A Two-Helix Minibinder Against a Spirochaetota Nucleotidyltransferase Domain Protein

The surface we are covering is a mostly helical face of a nucleotidyltransferase domain-containing protein from a Spirochaetota bacterium. A hydrophobic strip runs along it, bordered by charged side chains, and a 63-residue minibinder lays two helices over that strip. Every structure and effect described here is a prediction from a structural model, plausible but untested by experiment.

Here is the target: MNKEQLVTTLKQFFNEHAQQWNVTMAFLYGSWAHGMQRNDSDIDIAIMMKINDPDEIFDSVNSITLSLTDLLHREVNVLYIDDDISKPMLHYNAIVKGEVVYFDDFTHYVDVVLKAIGQMEDFSVFGLTWQKQIAEQNLKDLRNA

And here is the starting binder: LKQLVIDLYVLMGLVQQNLANADPGDTRWIRRLERAARKTGKAIIRLSKKLAKFEAEEAARNN

Co-folded model of the target and the binder:
Amino acid sequence: MNKEQLVTTLKQFFNEHAQQWNVTMAFLYGSWAHGMQRNDSDIDIAIMMKINDPDEIFDSVNSITLSLTDLLHREVNVLYIDDDISKPMLHYNAIVKGEVVYFDDFTHYVDVVLKAIGQMEDFSVFGLTWQKQIAEQNLKDLRNA
Amino acid sequence: LKQLVIDLYVLMGLVQQNLANADPGDTRWIRRLERAARKTGKAIIRLSKKLAKFEAEEAARNN
Repeated sequence: MNKEQLVTTLKQFFNEHAQQWNVTMAFLYGSWAHGMQRNDSDIDIAIMMKINDPDEIFDSVNSITLSLTDLLHREVNVLYIDDDISKPMLHYNAIVKGEVVYFDDFTHYVDVVLKAIGQMEDFSVFGLTWQKQIAEQNLKDLRNA
Repeated sequence: LKQLVIDLYVLMGLVQQNLANADPGDTRWIRRLERAARKTGKAIIRLSKKLAKFEAEEAARNN
């Protein structure tokens, strides 16, 4: 199974089942999304839902994980993303850098992407830290040359 | 911050593609897509200005 077949399968799965679990969006992320997977790599899926009850969220995530594991015959990790996108870097990597495989409404998807980018912008200390680390590594490379 | 601006341009590309593919008779959907484009465009402008300010401050420190 290659990435394109995986994406097609995921799109079909969520198009058929998303409403029964109140899933509003689903994303493929991690190594499979970027084409860096090994044949036995875990499949990393992120979902957003209309549900706020932690117990219902837990039950739905478990059901989705089991269903996808049975369908794909690989280990599947399912990440729940809250509406506030409370873990900016983790959630950005799924929502923005990942591959969307389902949305309930395209304009809702646009709003979610804009919010994920906004949360990363507010996490500007992280962005400055990454740029500083890259600059310091370049200086080290020059000194050692 | 540069990557975030790139991400916004990619998103704008998707919005414009959806506008181009939209059923011309579905005027409510077209208006929603146009609003999405305006939101994305405003974000591009704001973040591009922030990036320019950040790069100018970085250049000043490295003098």

On the target, Tyr92, Val96, Phe106, Val110, Val113, Leu114, Ile117 and Met120 form the strip, with Lys97, Asp105, Thr107, Asp111 and Glu121 around it. Residues numbered above 63 always belong to the target, and all replacements are in the binder.

We begin with Gln3Glu/Lys50Arg/Ala60Leu. In the first helix, Gln3 only grazes the target's Tyr92 and Lys97. In the second, Lys50 forms a salt bridge with Glu121, and Ala60 has no lasting contact. The interaction is predicted to gain strength over the starting design, so we keep all three replacements. Arg50 retains the bridge and also rests against Glu121, while the binder's Asp7 now reaches Ile117. Neither Glu3 nor Leu60 holds a steady contact here. The broader arginine may help, but we cannot separate its share.

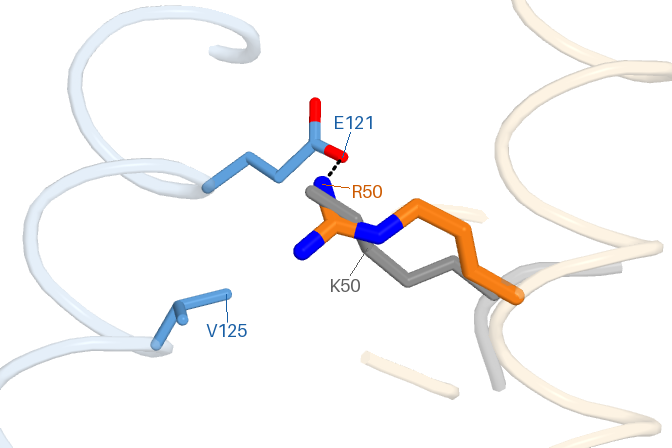
Lys50Arg beside Glu121 and Val125, with the old side chain in gray, the new one in orange and target residues in blue. Here and below, any dashes link polar atoms that lie close in one sampled model; the discussion ignores those that don't recur across predictions.

Next comes Ile45Thr/Leu47Met/Phe54Gln, all in the second helix. Leu47 leans on the target's Glu121, while the other two have no steady partner. The model flags this as probably tighter than the best design so far, and we carry it forward. Met47 still leans on Glu121, and Thr45 and Gln54 stay clear of the target. Shedding hydrophobic side chains outside the interface could help, but the contacts offer no explanation.

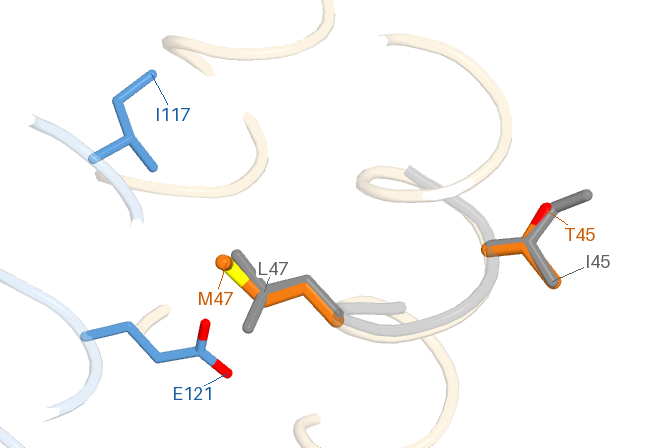
Leu47Met and Ile45Thr, with the target's Ile117 and Glu121.

Now take Asp7Phe/Ala36Ile/Thr40Trp. Asp7 hydrogen-bonds to the target's Tyr92, pairs with Lys97 and touches Val96 and Ile117. In the second helix, Ala36 sits against Val110 and Thr40 against Leu114. Against the best design so far, the prediction is far weaker. The model cannot place this binder reliably, so we have no new contacts to read. Phenylalanine cannot make the aspartate's polar bonds, and three larger side chains may crowd the interface.

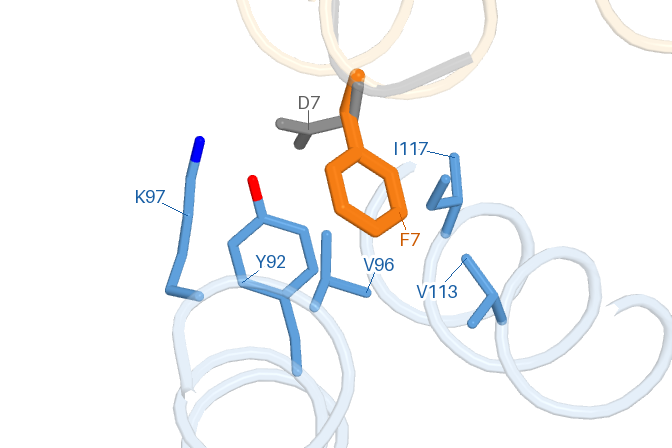
Asp7Phe laid onto the earlier design's pose, among Tyr92, Val96, Lys97, Val113 and Ile117.

In Leu8Ile/Arg46Val/Arg50Lys, we change a first-helix leucine that rests on the target's Ile117, and both arginines that pair with Glu121. The predicted interaction loses a great deal of strength, and again the binder's position is uncertain. Valine cannot form a salt bridge, and isoleucine branches closer to the backbone than leucine, which may disturb the fit. Either could be responsible.

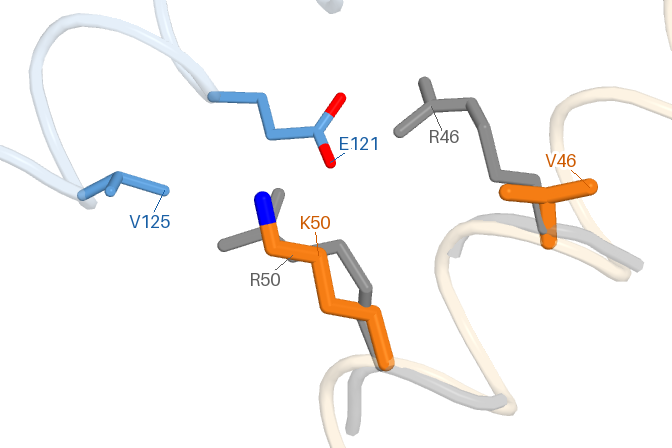
Arg50Lys and Arg46Val laid onto the earlier design's pose, near Glu121 and Val125.

Consider Leu8Ile/Leu14Phe/Arg32Lys. Leu8 touches the target's Ile117, and Leu14 touches Phe106. Arg32, in the second helix, pairs with Asp105 and hydrogen-bonds to Thr107. This design comes out as probably much looser. Ile8 and Phe14 keep their partners, and Lys32 keeps the salt bridge, but the bond to Thr107 disappears and the binder's Thr40 leaves Leu114. Lysine seems unable to serve both partners as arginine does, though Leu8Ile, shared with the previous design, is also a suspect.

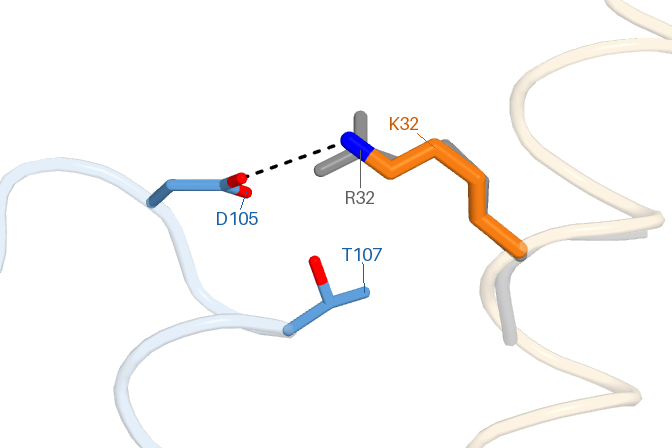
Arg32Lys with the target's Asp105 and Thr107.

Arg32Leu changes only that arginine, the partner of Asp105 and Thr107. Compared with the best design so far, predicted binding is weaker. Leu32 merely brushes Thr107. With no charge and no side-chain hydrogen-bond donor, it replaces neither interaction, so this polar edge of the target appears to reward a polar partner.

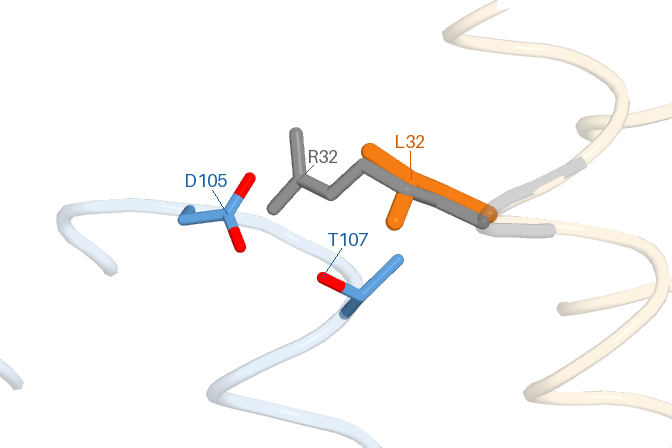
Arg32Leu beside Asp105 and Thr107.

Then we have Arg32Ala/Leu33Met/Arg46Lys. Besides Arg32 and its polar bonds, this involves Leu33, against the target's Phe106, and Arg46, paired with Glu121. The modelled interaction loses much of its strength. Met33 still meets Phe106, but Ala32 hardly reaches Thr107, Lys46 finds no steady partner, and the binder's Trp29 slips off Thr107. Losing salt bridges at both ends of the site is a plausible cause.

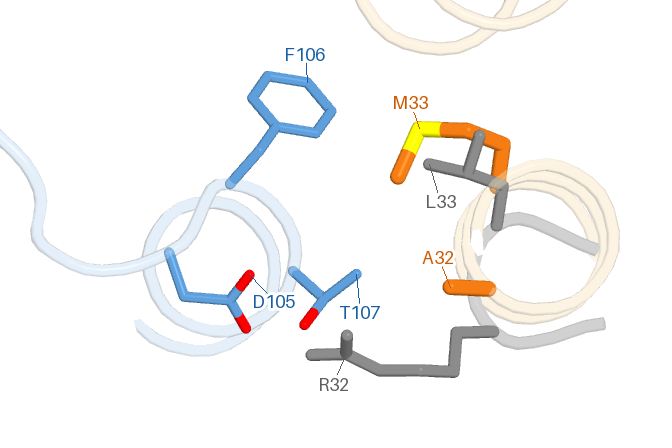
Leu33Met and Arg32Ala, with Asp105, Phe106 and Thr107.

Leu1Met takes us to the binder's tip, just before the first helix, where leucine lightly touches the target's Glu121. It is flagged as probably tighter, and becomes the best design so far. Met1 brushes both Glu121 and Val125. A longer, flexible side chain may suit this edge, but such faint contacts hardly explain the gain.

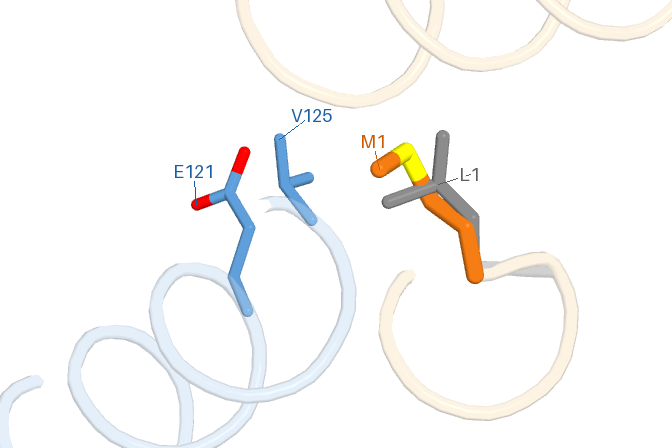
Leu1Met near the target's Glu121 and Val125.

Arg50Ala shortens an arginine that lies against the target's Glu121 and forms a salt bridge with it. Set against the best design so far, predicted binding is about equivalent, and we keep the arginine. Ala50 makes no steady contact, so this bridge looks dispensable, perhaps because the binder's Arg46 can pair with the same glutamate.

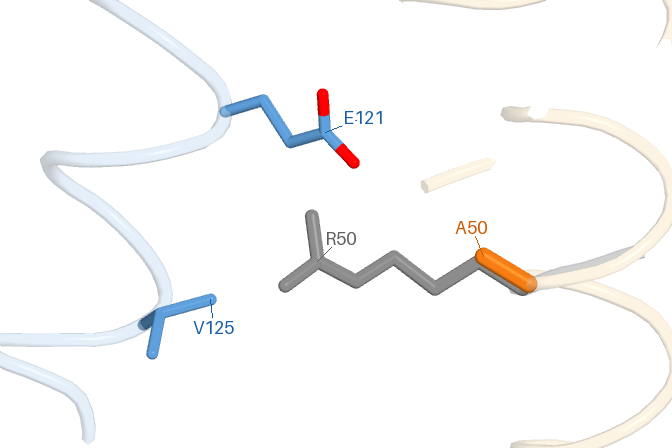
Arg50Ala beside Glu121 and Val125.

Our next design is Thr40Arg/Met47Phe/Arg50Gly. Thr40 touches the target's Leu114, Met47 now lies across Ile117 and Glu121, and Arg50 pairs with Glu121. The interaction is expected to lose strength heavily, and the model settles on no trustworthy arrangement. Since alanine is tolerated at position 50, the lost bridge alone is an unlikely cause. Bulk at 40 or 47, or glycine loosening the helix, could be to blame.

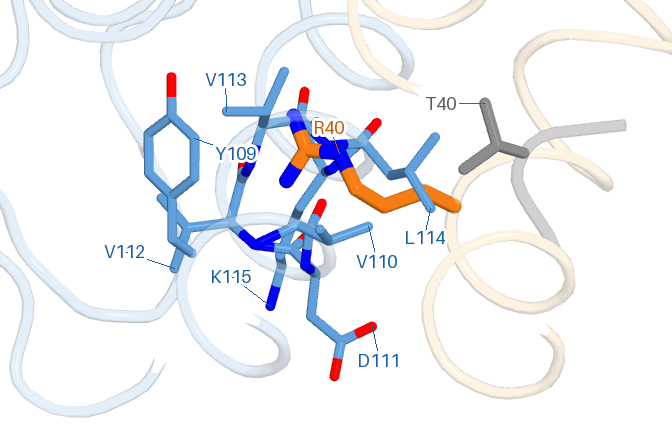
Thr40Arg laid onto the earlier design's pose, with target residues Tyr109 through Lys115.

With Leu4Ala/Asn18Arg/Arg32Gln, we alter both ends of the first helix. Leu4 nestles among the target's Tyr92, Ile117, Met120 and Glu121, and Asn18 rests on Phe106. Arg32 holds Asp105 and Thr107. The model calls this probably looser. Ala4 retains only Glu121, Arg18 stays on Phe106, and Gln32 just skims Thr107. The binder's Asp7 no longer rests against Tyr92, and Arg46 and Arg50 both lose their bridges to Glu121, with Arg50 turning to Asp122. An underfilled pocket may contribute, although replacing Arg32 alone can be costly.

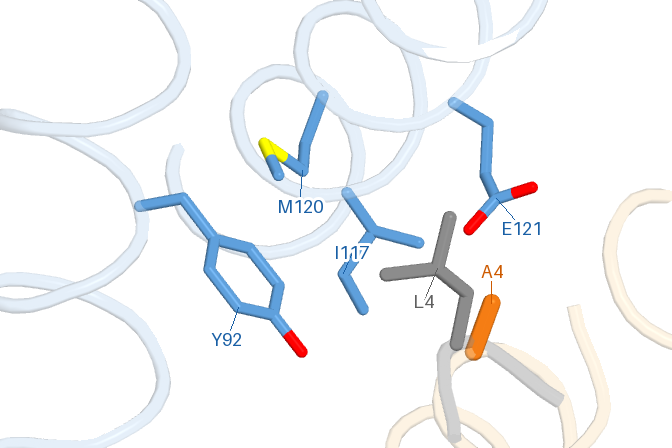
Leu4Ala among Tyr92, Ile117, Met120 and Glu121.

Asp7Tyr isolates the aspartate that bonds to the target's Tyr92 and Lys97 and touches Val96 and Ile117. Relative to the best design so far, the prediction is weaker. Tyr7 lies against Val96 and Val113 and hydrogen-bonds to Tyr109, and the binder's Leu33 and Arg46 add contacts. But Leu4 loses Tyr92 and Met120, and Glu3 loses a bridge it has by now formed with Lys97. The ring's new contacts apparently cannot repay the loss of that network.

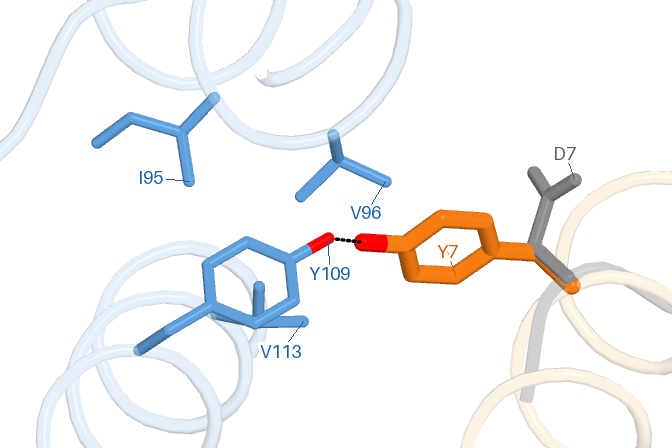
Asp7Tyr, with the old binder laid onto the new pose, near Ile95, Val96, Tyr109 and Val113.

Turn to Trp29His/Ala36Trp/Arg46Lys, along the second helix. Trp29 covers the target's Phe106 and Thr107, Ala36 meets Val110, and Arg46 pairs with Glu121. The computed interaction loses strength sharply. Trp36 spreads over Thr107, Val110, Asp111 and Leu114, but His29 and Lys46 have no steady contacts, and the binder's Lys39 loses its salt bridge with Asp111. The added coverage probably cannot offset those losses.

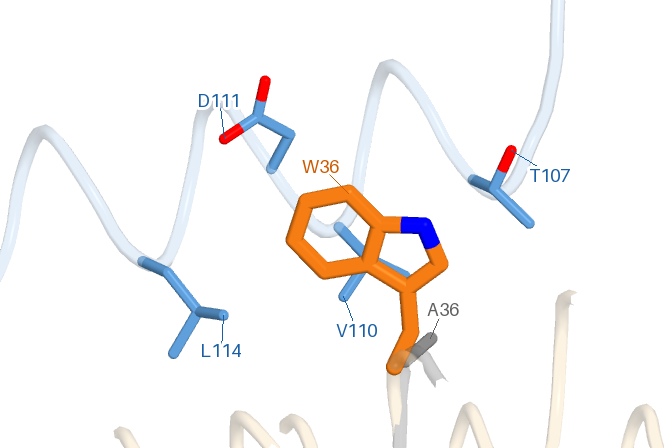
Ala36Trp against Thr107, Val110, Asp111 and Leu114.

Ala36Met changes just the alanine facing the target's Val110. Predicted binding is probably indistinguishable from the best design so far, and the alanine stays. Met36 adds Thr107 and Asp111, while the binder's Arg32 settles against Thr107 and Lys39 against Leu114. There seems to be room for a flexible side chain here, but little reward for filling it.

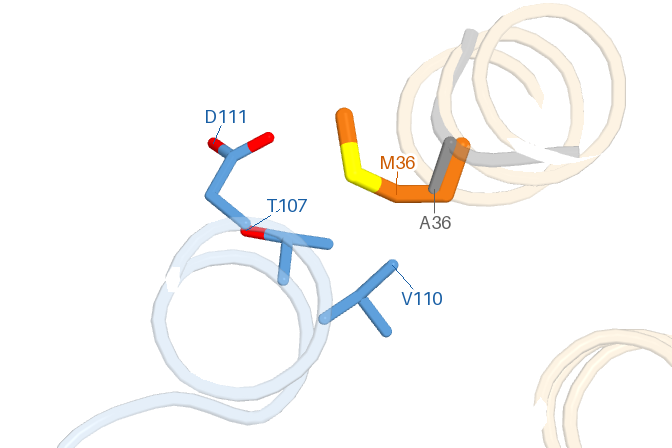
Ala36Met with Thr107, Val110 and Asp111.

Asn18Leu puts a hydrophobic side chain where asparagine rests on the target's Phe106. Versus the best design so far, the model predicts far weaker binding. Leu18 still touches Phe106, and the binder's Arg32 moves against Thr107, but Val15 loses Val110 and Trp29 loses Thr107. Leucine beside an aromatic ring sounds attractive, yet here it may shift the neighbouring side chains. The contacts only partly explain so large a drop.

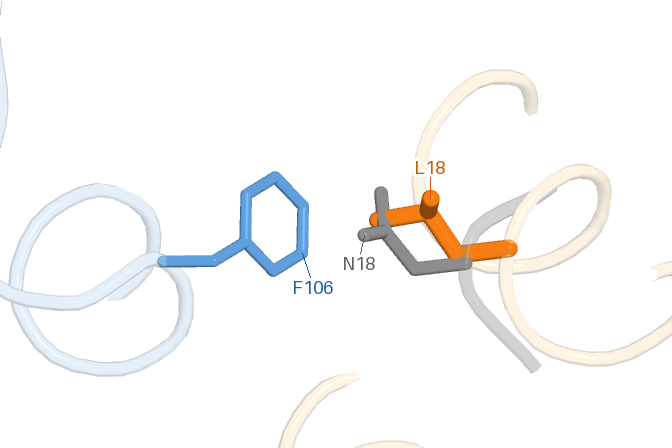
Asn18Leu beside the target's Phe106.

In Ala36Lys/Thr40Val/Arg50Lys, the original residues meet the target's Val110, Leu114 and Glu121, respectively. The predicted interaction keeps about the same strength, and we do not adopt it. Lys36 lies along Thr107 and Val110 and pairs with Asp111. Val40, similar in shape to threonine, keeps Leu114, and Lys50 keeps the bridge to Glu121. The added salt bridge brings no evident net gain, perhaps because the binder's Lys39 already serves Asp111.

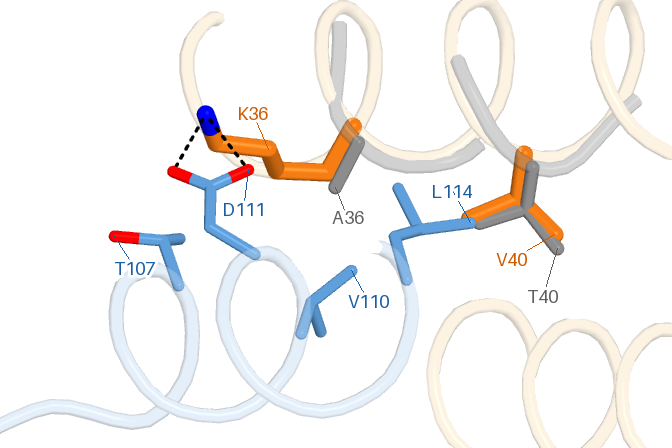
Ala36Lys and Thr40Val, with Thr107, Val110, Asp111 and Leu114.

Now consider Leu4Val/Ala36Asp/Arg50Tyr. Leu4 fills the pocket around the target's Tyr92 and Ile117, Ala36 faces Val110, and Arg50 pairs with Glu121. This is flagged as probably much looser. Val4 scarcely reaches Tyr92 and Ile117, and Tyr50 moves to Val125. Asp36 hydrogen-bonds to Thr107 but brings its negative charge close to Asp111. The binder's Asp7 and Val15 also lose contacts. Poor pocket filling and charge repulsion are both plausible causes.

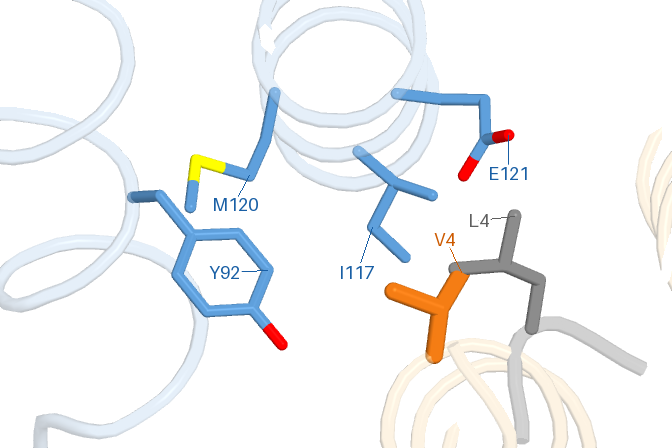
Leu4Val among Tyr92, Ile117, Met120 and Glu121.

The best design overall therefore carries Leu1Met/Gln3Glu/Ile45Thr/Leu47Met/Lys50Arg/Phe54Gln/Ala60Leu. It is predicted to bind far more strongly than the start, with a confidently modelled interface.

Its sequence is: MKELVIDLYVLMGLVQQNLANADPGDTRWIRRLERAARKTGKAITRMSKRLAKQEAEEALRNN

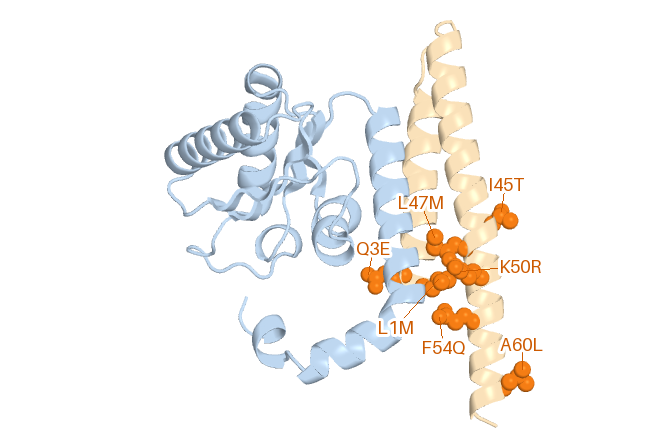
The whole final complex, with the target in pale blue, the binder in pale orange and side chains that differ from the start as orange spheres.

So what does this target want? The predictions favor keeping the binder's hydrophobic contacts: Leu4 in the pocket by Tyr92 and Met120, Leu8 and Met47 on Ile117, Leu11 across Val110, Val113 and Leu114, and Leu14, Val15, Trp29 and Leu33 around Phe106. Much of that rests on modelled contacts and combined replacements. Single replacements give firmer support to Asp7 for Tyr92 and Lys97, Arg32 for Asp105 and Thr107, asparagine over leucine at 18, and methionine at 1.

Around the rim, the favored design complements the target's charges, with Glu3 facing Lys97, Lys39 facing Asp111 and Arg46 facing Glu121, which lysine at 46 fails to hold. Position 50 tolerates alanine or lysine, and position 36 tolerates methionine or lysine. The predictions argue against trading the polar bonds at 7 and 32 for hydrophobic bulk and, more tentatively, against shrinking Leu4, branching position 8, putting a large residue at 40 or placing an acid beside the target's Asp111.